The target is a SAM-dependent methyltransferase from Campylobacterales.

Target sequence: MDLQSKNIVYQIISRTKAATLSPTQKVFHLTQHEKTALQHIENDFFANICELTPEVFYYQGYFLPTKHFEISVFYYKHGLDSFSSQTLAKIKNLDVIDVGGFIGDSALIFQSFTNKNIYSFEATSHNYNLMLQTLKLNNTNRIVPVKKGLGSEKTTMTISILDSASSLIRDNTPYGSTQSEEIELITLDSYVKEHNLKIGLIKVDIEGFEMEFLKGAKETICSQKPAMILSIYHQASDFFDIKPMLESWNLGYTFRIYKPIDYNISLETTLMCEVLD

Starting minibinder sequence: MTIKERLEKIEKKVKEVKDELIEKKKNGKPYFDTEREYFDLKFAYDFHMYLYENDPDALKKFLKN

In silico complex, binder last:
Amino acid sequence: MDLQSKNIVYQIISRTKAATLSPTQKVFHLTQHEKTALQHIENDFFANICELTPEVFYYQGYFLPTKHFEISVFYYKHGLDSFSSQTLAKIKNLDVIDVGGFIGDSALIFQSFTNKNIYSFEATSHNYNLMLQTLKLNNTNRIVPVKKGLGSEKTTMTISILDSASSLIRDNTPYGSTQSEEIELITLDSYVKEHNLKIGLIKVDIEGFEMEFLKGAKETICSQKPAMILSIYHQASDFFDIKPMLESWNLGYTFRIYKPIDYNISLETTLMCEVLD
Amino acid sequence: MTIKERLEKIEKKVKEVKDELIEKKKNGKPYFDTEREYFDLKFAYDFHMYLYENDPDALKKFLKN
């Protein structure tokens, strides 16, 4: 793992410790580089998000049905440009798997990186319905919405709406954790076999279910060796154990830690995975 | 302060910020700063609990400085 990734890990660890030592105080100092980057984000990103109607929002050619344009998605493009030119060329001619598609925002970005299809998996009804609106607003024809989650087995499970990363359940939301939803899960391996897919990139952001996803995707990863962007910030076991798990598969992956400059210690930290020749 | 007492303080703070976040969402109040604080504190708590459960000597070293 390179020096930049090590420095990112040290920064997260140091700031995590500082946050617990002074729970009543703002606890870490931004570097001058971070301050400058955040100033550019305020002036060049947030200032350029436009409300066209109460139901349609716009940034640099992208339309969303909500005002929530994520810095990691639209400003940084998940760090995709940091993959090698060989990896980017491979991605261009293969399909993309978007695991935890949310409202379809990341899928819009992926269209610039592949000529093939983006399969966007979102298990919850609210986010899935917003994804359909996003696709319509952007007149897309290569994004395939799939109302299913990806895990280690075919099953159903119940999730709490309050525990999901649904920032869109804030106005008129009923009190507390009384809302739940049954979702359908399948494995990526079964979906890839059924549809005979060839995968260049897998992006995973499923709120702590990442290890279960990887168990259900092992055959695909082993045989096709796609580039991967894996969220490692939802829980400590993801931060510590995902990389060793993948290393144990002996596939020749190289790994980098990516952290977008934002207002958080660990939010949006990802493991960037690629096989280099 | 003992390691257990420190963990209890972090957990209590996580609960307080989570309750504040829920209240703001319920009442339509601006919650972005509270949500960011919650996610950072939740990760910090989970990080400490991971070390406590899996490598308590590493946690002890981590906290010693």

Every complex described here is a predicted structure, and every effect on binding is computed from its interface, not measured.

A44Y ranks lower than the starting design, which remains the template. The binder's A44, in helix 2, only grazes the target's T16 and T20, and with tyrosine in its place no reliable binding mode emerges. A large ring probably cannot fit where the helix passes so close to the target.

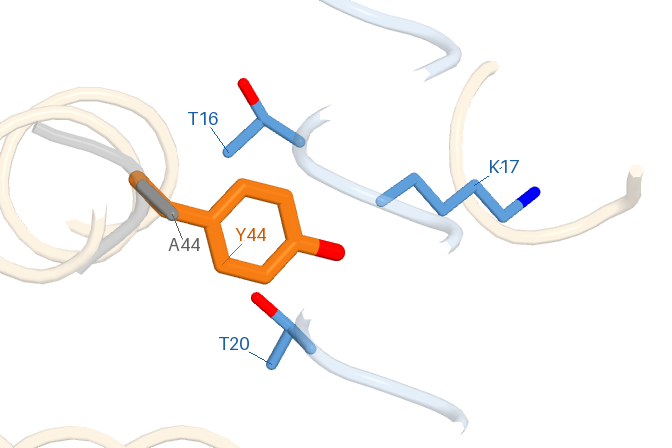
A44Y beside target T16, K17 and T20, with the old side chain in gray, the new one in orange and target residues in blue. Here and below, any dashes link polar atoms that lie close in one sampled model; the text goes by what most predictions agree on, which may be fewer bonds.

The double substitution R36S/D40V also ranks lower. In the template, both helix 2 residues hydrogen-bond to the target's N264, and D40 also bonds to the backbone of I265. The variant cannot be placed with confidence. Serine is short and valine has no polar side chain, so the hold on this target loop may be lost, although the two effects cannot be separated.

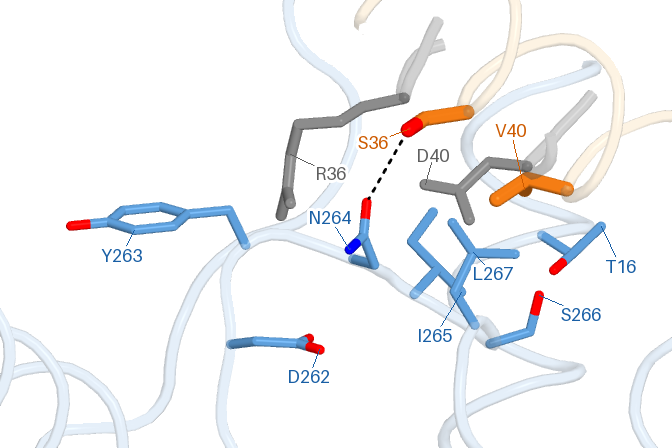
R36S/D40V with target T16 and the stretch from D262 to L267.

I10V/K60W ranks far higher and becomes the template. In helix 1, V10 keeps the isoleucine's contact with the target's T20 and adds P23, while position 60 in helix 3 makes no lasting target contact as lysine or tryptophan. The binder settles differently: its R6, L41 and F43 gain the target's L21, P23 and T16, respectively, while its F47 leaves T16 and its H48 loses a hydrogen bond to T20. This repositioning may underlie the gain, but neither substitution can be credited alone.

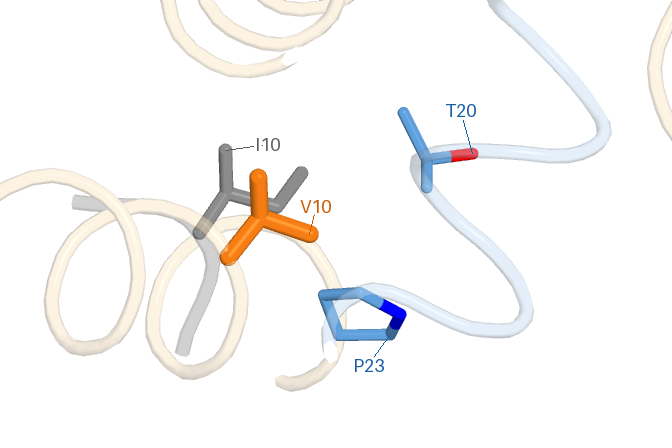
I10V with target T20 and P23.

With K25V/A44E, the design ranks far lower and has no dependable pose. The binder's K25, in helix 1, only brushes the target's L168, whereas A44 now rests against T16. A larger, charged side chain in that tight space is the likelier cause, though the valine may contribute.

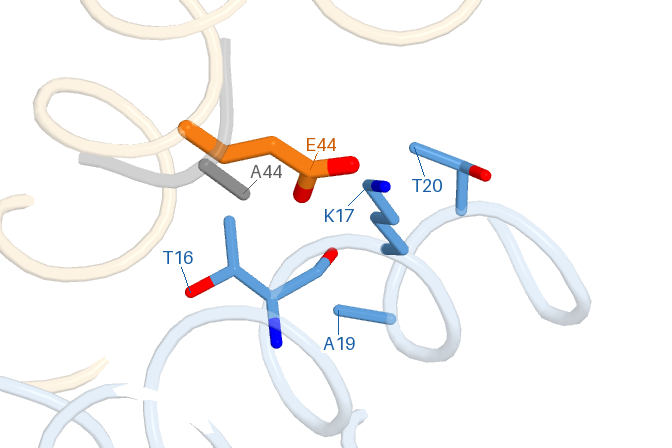
A44E with target T16, K17, A19 and T20.

A44L on its own ranks far lower too. The alanine's contact with the target's T16 gives way to a complex that cannot be modelled reliably. Since aromatic, acidic and aliphatic replacements all accompany this result, size seems to matter more than polarity here.

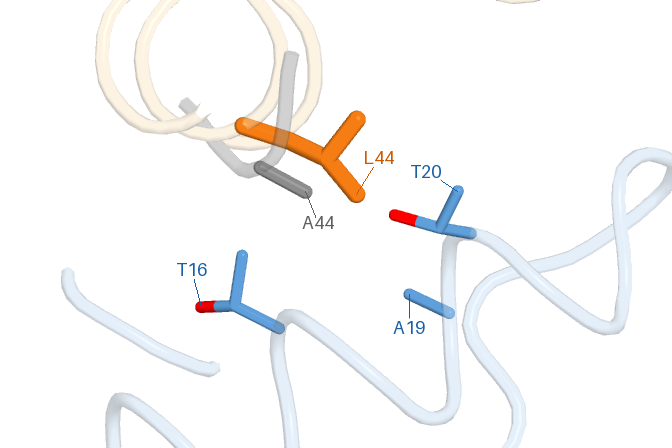
A44L with target T16, A19 and T20.

K64E leaves the ranking essentially unchanged and is not kept. Neither residue, in the binder's C-terminal tail, contacts the target consistently, which probably explains why reversing the charge matters so little. The neighbouring L63 picks up the target's K6 without evident benefit.

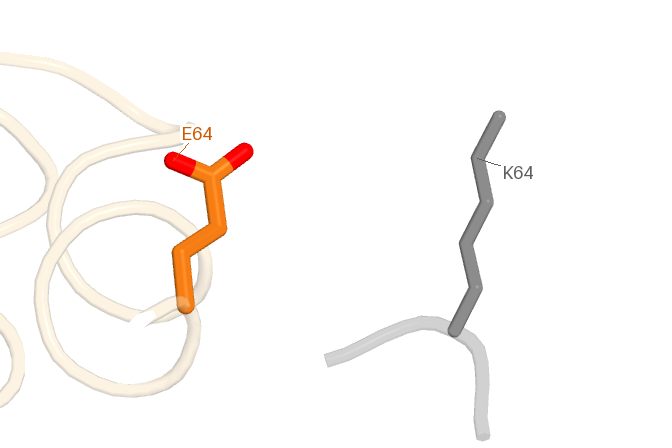
K64E, with the old binder laid onto the new pose and no target residue near enough to draw.

L41F/F47Y, both in helix 2, ranks lower than the template. Position 41 trades the target's P23 for A19, and Y47 retains I13 and F240 but loses F239. The pose moves, taking the binder's V10 off P23 and bringing its R6 near the target's like-charged K17. Either added bulk at 41 or a hydroxyl in the nonpolar site around 47 could be responsible.

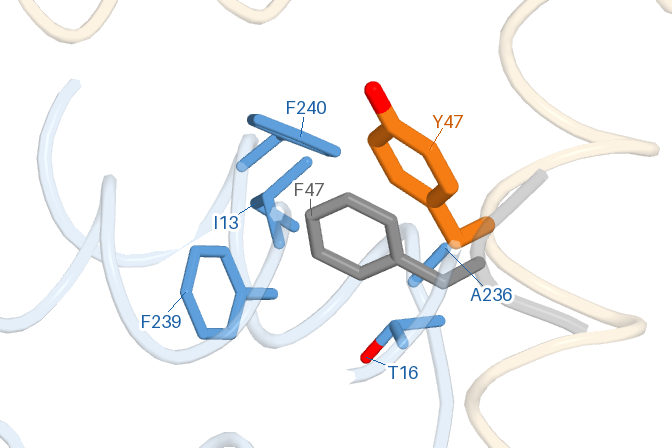
F47Y with target I13, T16, A236, F239 and F240.

For D40R the ranking is about level, so the aspartate stays. Its hydrogen bonds to the target's N264 and I265 are replaced by arginine's bonds to the backbone of P23 and Q25, with packing against A19, K26 and I265. The binder's R36 also loses its backbone bond to N264. One set of polar contacts apparently compensates for the other, so a negative charge does not seem essential.

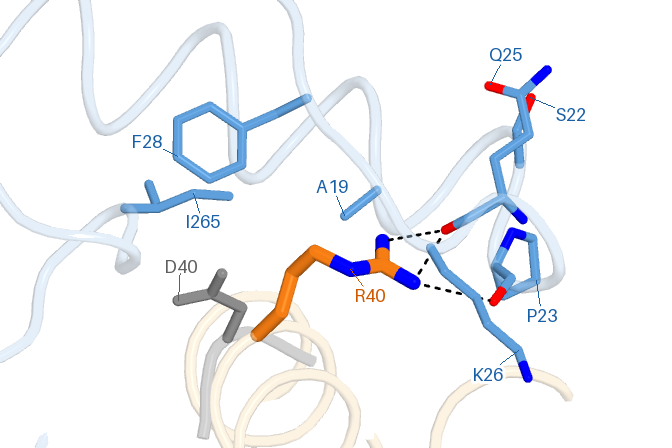
D40R with target A19, S22, P23, Q25, K26, F28 and I265.

The L63K variant ranks lower. This helix 3 leucine has no persistent target contact in the template, and lysine only skims the target's Y10, so the contacts offer no clear explanation.

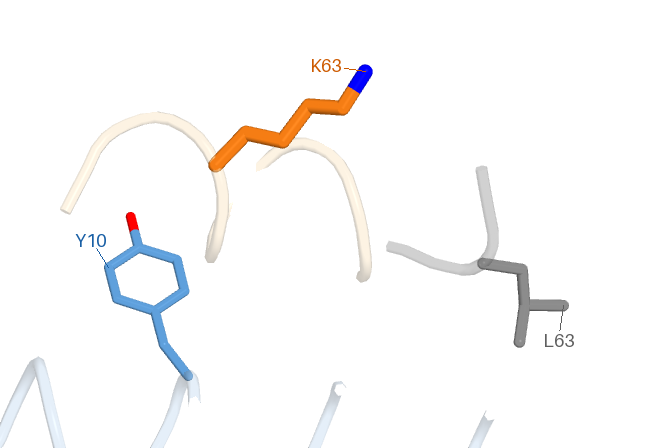
L63K near target Y10, with the old binder laid onto the new pose.

E37F ranks higher and is carried forward. The helix 2 glutamate scarcely reaches the target's P23, whereas phenylalanine lies against Q25 and K26 in the same loop. The ring plausibly covers the nonpolar portions of these residues better than a carboxylate can. The binder's L63 also gains the target's K6.

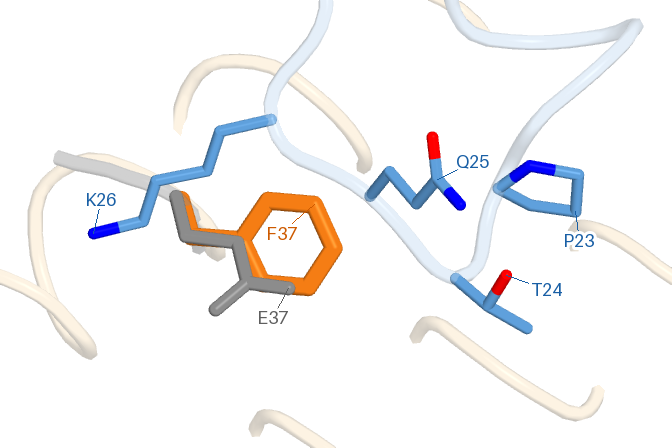
E37F with target P23, T24, Q25 and K26.

F62L ranks higher than this new template and replaces it. In helix 3, the phenylalanine contacts the target's M1, K243 and I257. Leucine gives up I257, keeps the other two and the backbone hydrogen bond to K243, and adds V9, F239 and F240. The smaller, branched side chain appears to fit this hydrophobic patch better. Around it, the binder's F47 gains the target's I12, its A58 takes over from L59 against F240, and its K64 backbone bonds to K243.

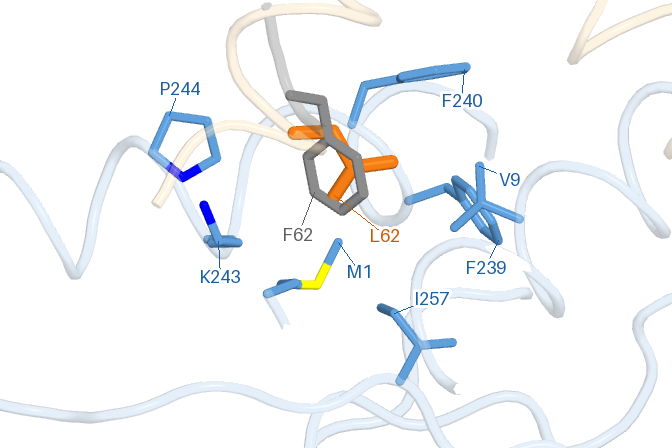
F62L with target M1, V9, F239, F240, K243, P244 and I257.

F39H makes no real difference to the ranking and is set aside. Both rings make only glancing contact with the target's N264, suggesting that this helix 2 position is peripheral in the current pose.

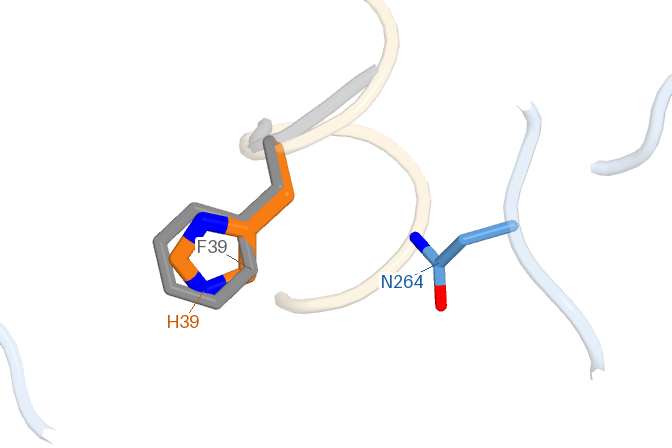
F39H with target N264.

R36H likewise ranks alongside the template and is not adopted. The arginine packs against the target's Y263 and N264 but sits close to its positively charged K26. Histidine avoids that pairing, keeps the backbone hydrogen bond to N264 and adds another bond to it, but loses Y263. These changes may roughly cancel.

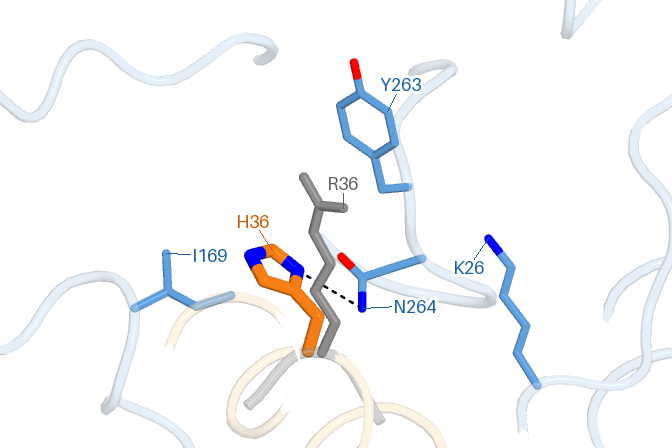
R36H with target K26, I169, Y263 and N264.

F47Q ranks far lower. The phenylalanine sits among the target's I12, I13, F239 and F240, while glutamine loses both isoleucines and gains only A236. The binder shifts, and its H48 loses hydrogen bonds to the target's T16 and the backbone of K17. An amide is probably a poor substitute for a ring that bridges nonpolar residues on two target helices.

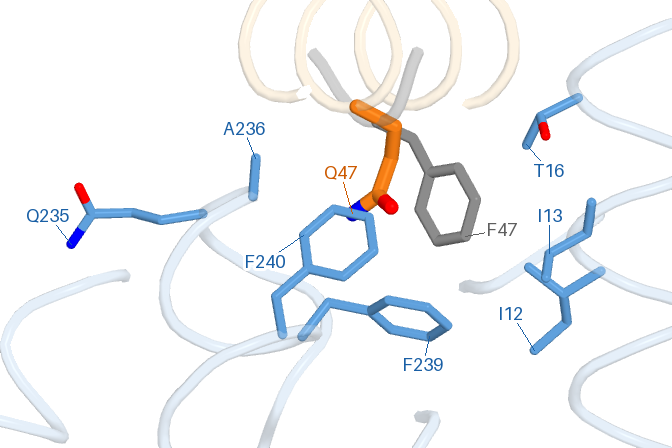
F47Q with target I12, I13, T16, Q235, A236, F239 and F240.

The combination R36H/F43W ranks lower. H36 makes the same contacts as before, when it was neutral alone, which points to the tryptophan. In helix 2, W43 retains the phenylalanine's contacts with the target's I12, T16, Y233, F239 and S266, adding I265 and a hydrogen bond to T16. However, the binder's A44 and H48 lose their packing and hydrogen bond, respectively, with T16, and its F47 leaves I12. The larger ring seems to gain contacts at its neighbours' expense.

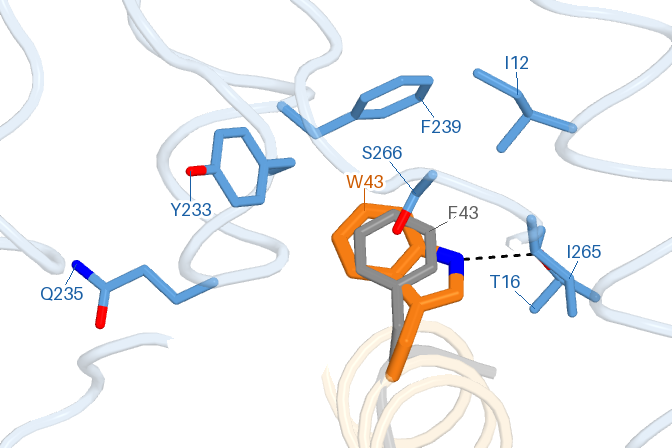
F43W with target I12, T16, Y233, Q235, F239, I265 and S266.

After K13V the ranking holds steady, and the template is retained. Lysine and valine in helix 1 both lean on the target's P23, a contact that presumably needs only some aliphatic surface.

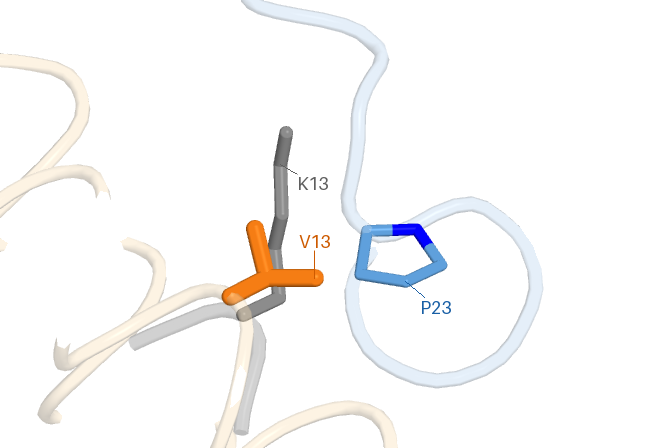
K13V with target P23.

K25E ranks on a par with the template and is not kept. Where lysine hardly meets the target's L168, glutamate packs against P174 and Y175 and hydrogen-bonds to the Y175 backbone. Elsewhere, the binder's K18 forms a salt bridge with the target's D163, and its L21 and I22 reach Y175 and G176. Why these additions bring no gain is unclear.

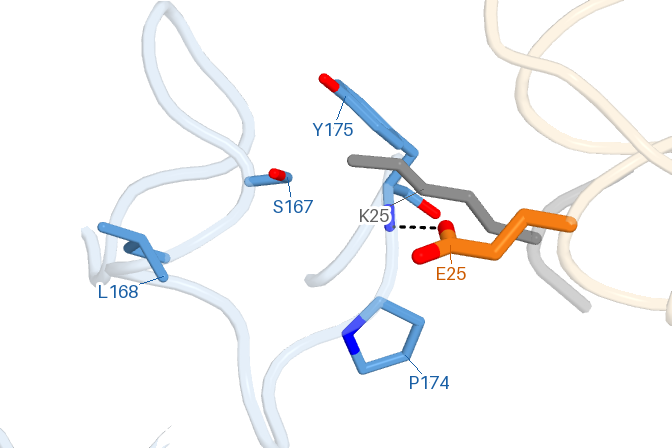
K25E with target S167, L168, P174 and Y175.

The best design overall carries I10V/E37F/K60W/F62L. It ranks far higher than the starting design, and its interface is predicted with confidence.

Final sequence: MTIKERLEKVEKKVKEVKDELIEKKKNGKPYFDTERFYFDLKFAYDFHMYLYENDPDALWKLLKN

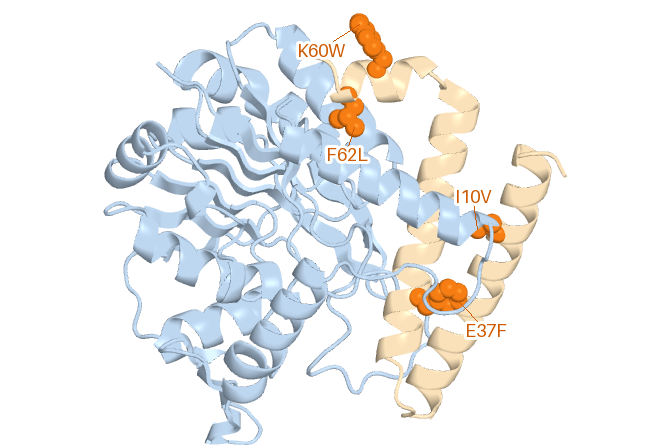
The final complex, with the target in pale blue, the binder in pale orange and side chains that differ from the start as orange spheres.

The predictions favor a binder that fills the hydrophobic surface formed by the target's V9, I12, I13, F239 and F240 with closely sized side chains. Phenylalanine suits binder positions 43 and 47, leucine suits 62, and alanine suits 44, against the target's T16. In the final model, the binder's H48 and Y50 flank this core with hydrogen bonds to the target's T16 and K17 and to D241, respectively, although neither position was varied.

Along the target's T20 to K26, the predictions favor an aromatic ring at binder position 37 and leucine at 41, with valine at 10, whose benefit is seen only together with W60. Near the target's N264, side chains capable of hydrogen bonding are accepted: arginine or histidine at 36, and aspartate or arginine at 40. Binder positions 13, 25, 39 and 64 each tolerate the single substitution tried.

The changes to avoid for predicted binding are a larger residue at 44, a polar one at 47, lysine at 63, the R36S/D40V and L41F/F47Y pairs, and probably tryptophan at 43. Additional contacts do not by themselves raise the ranking, and a good fit in the hydrophobic core appears to count for more.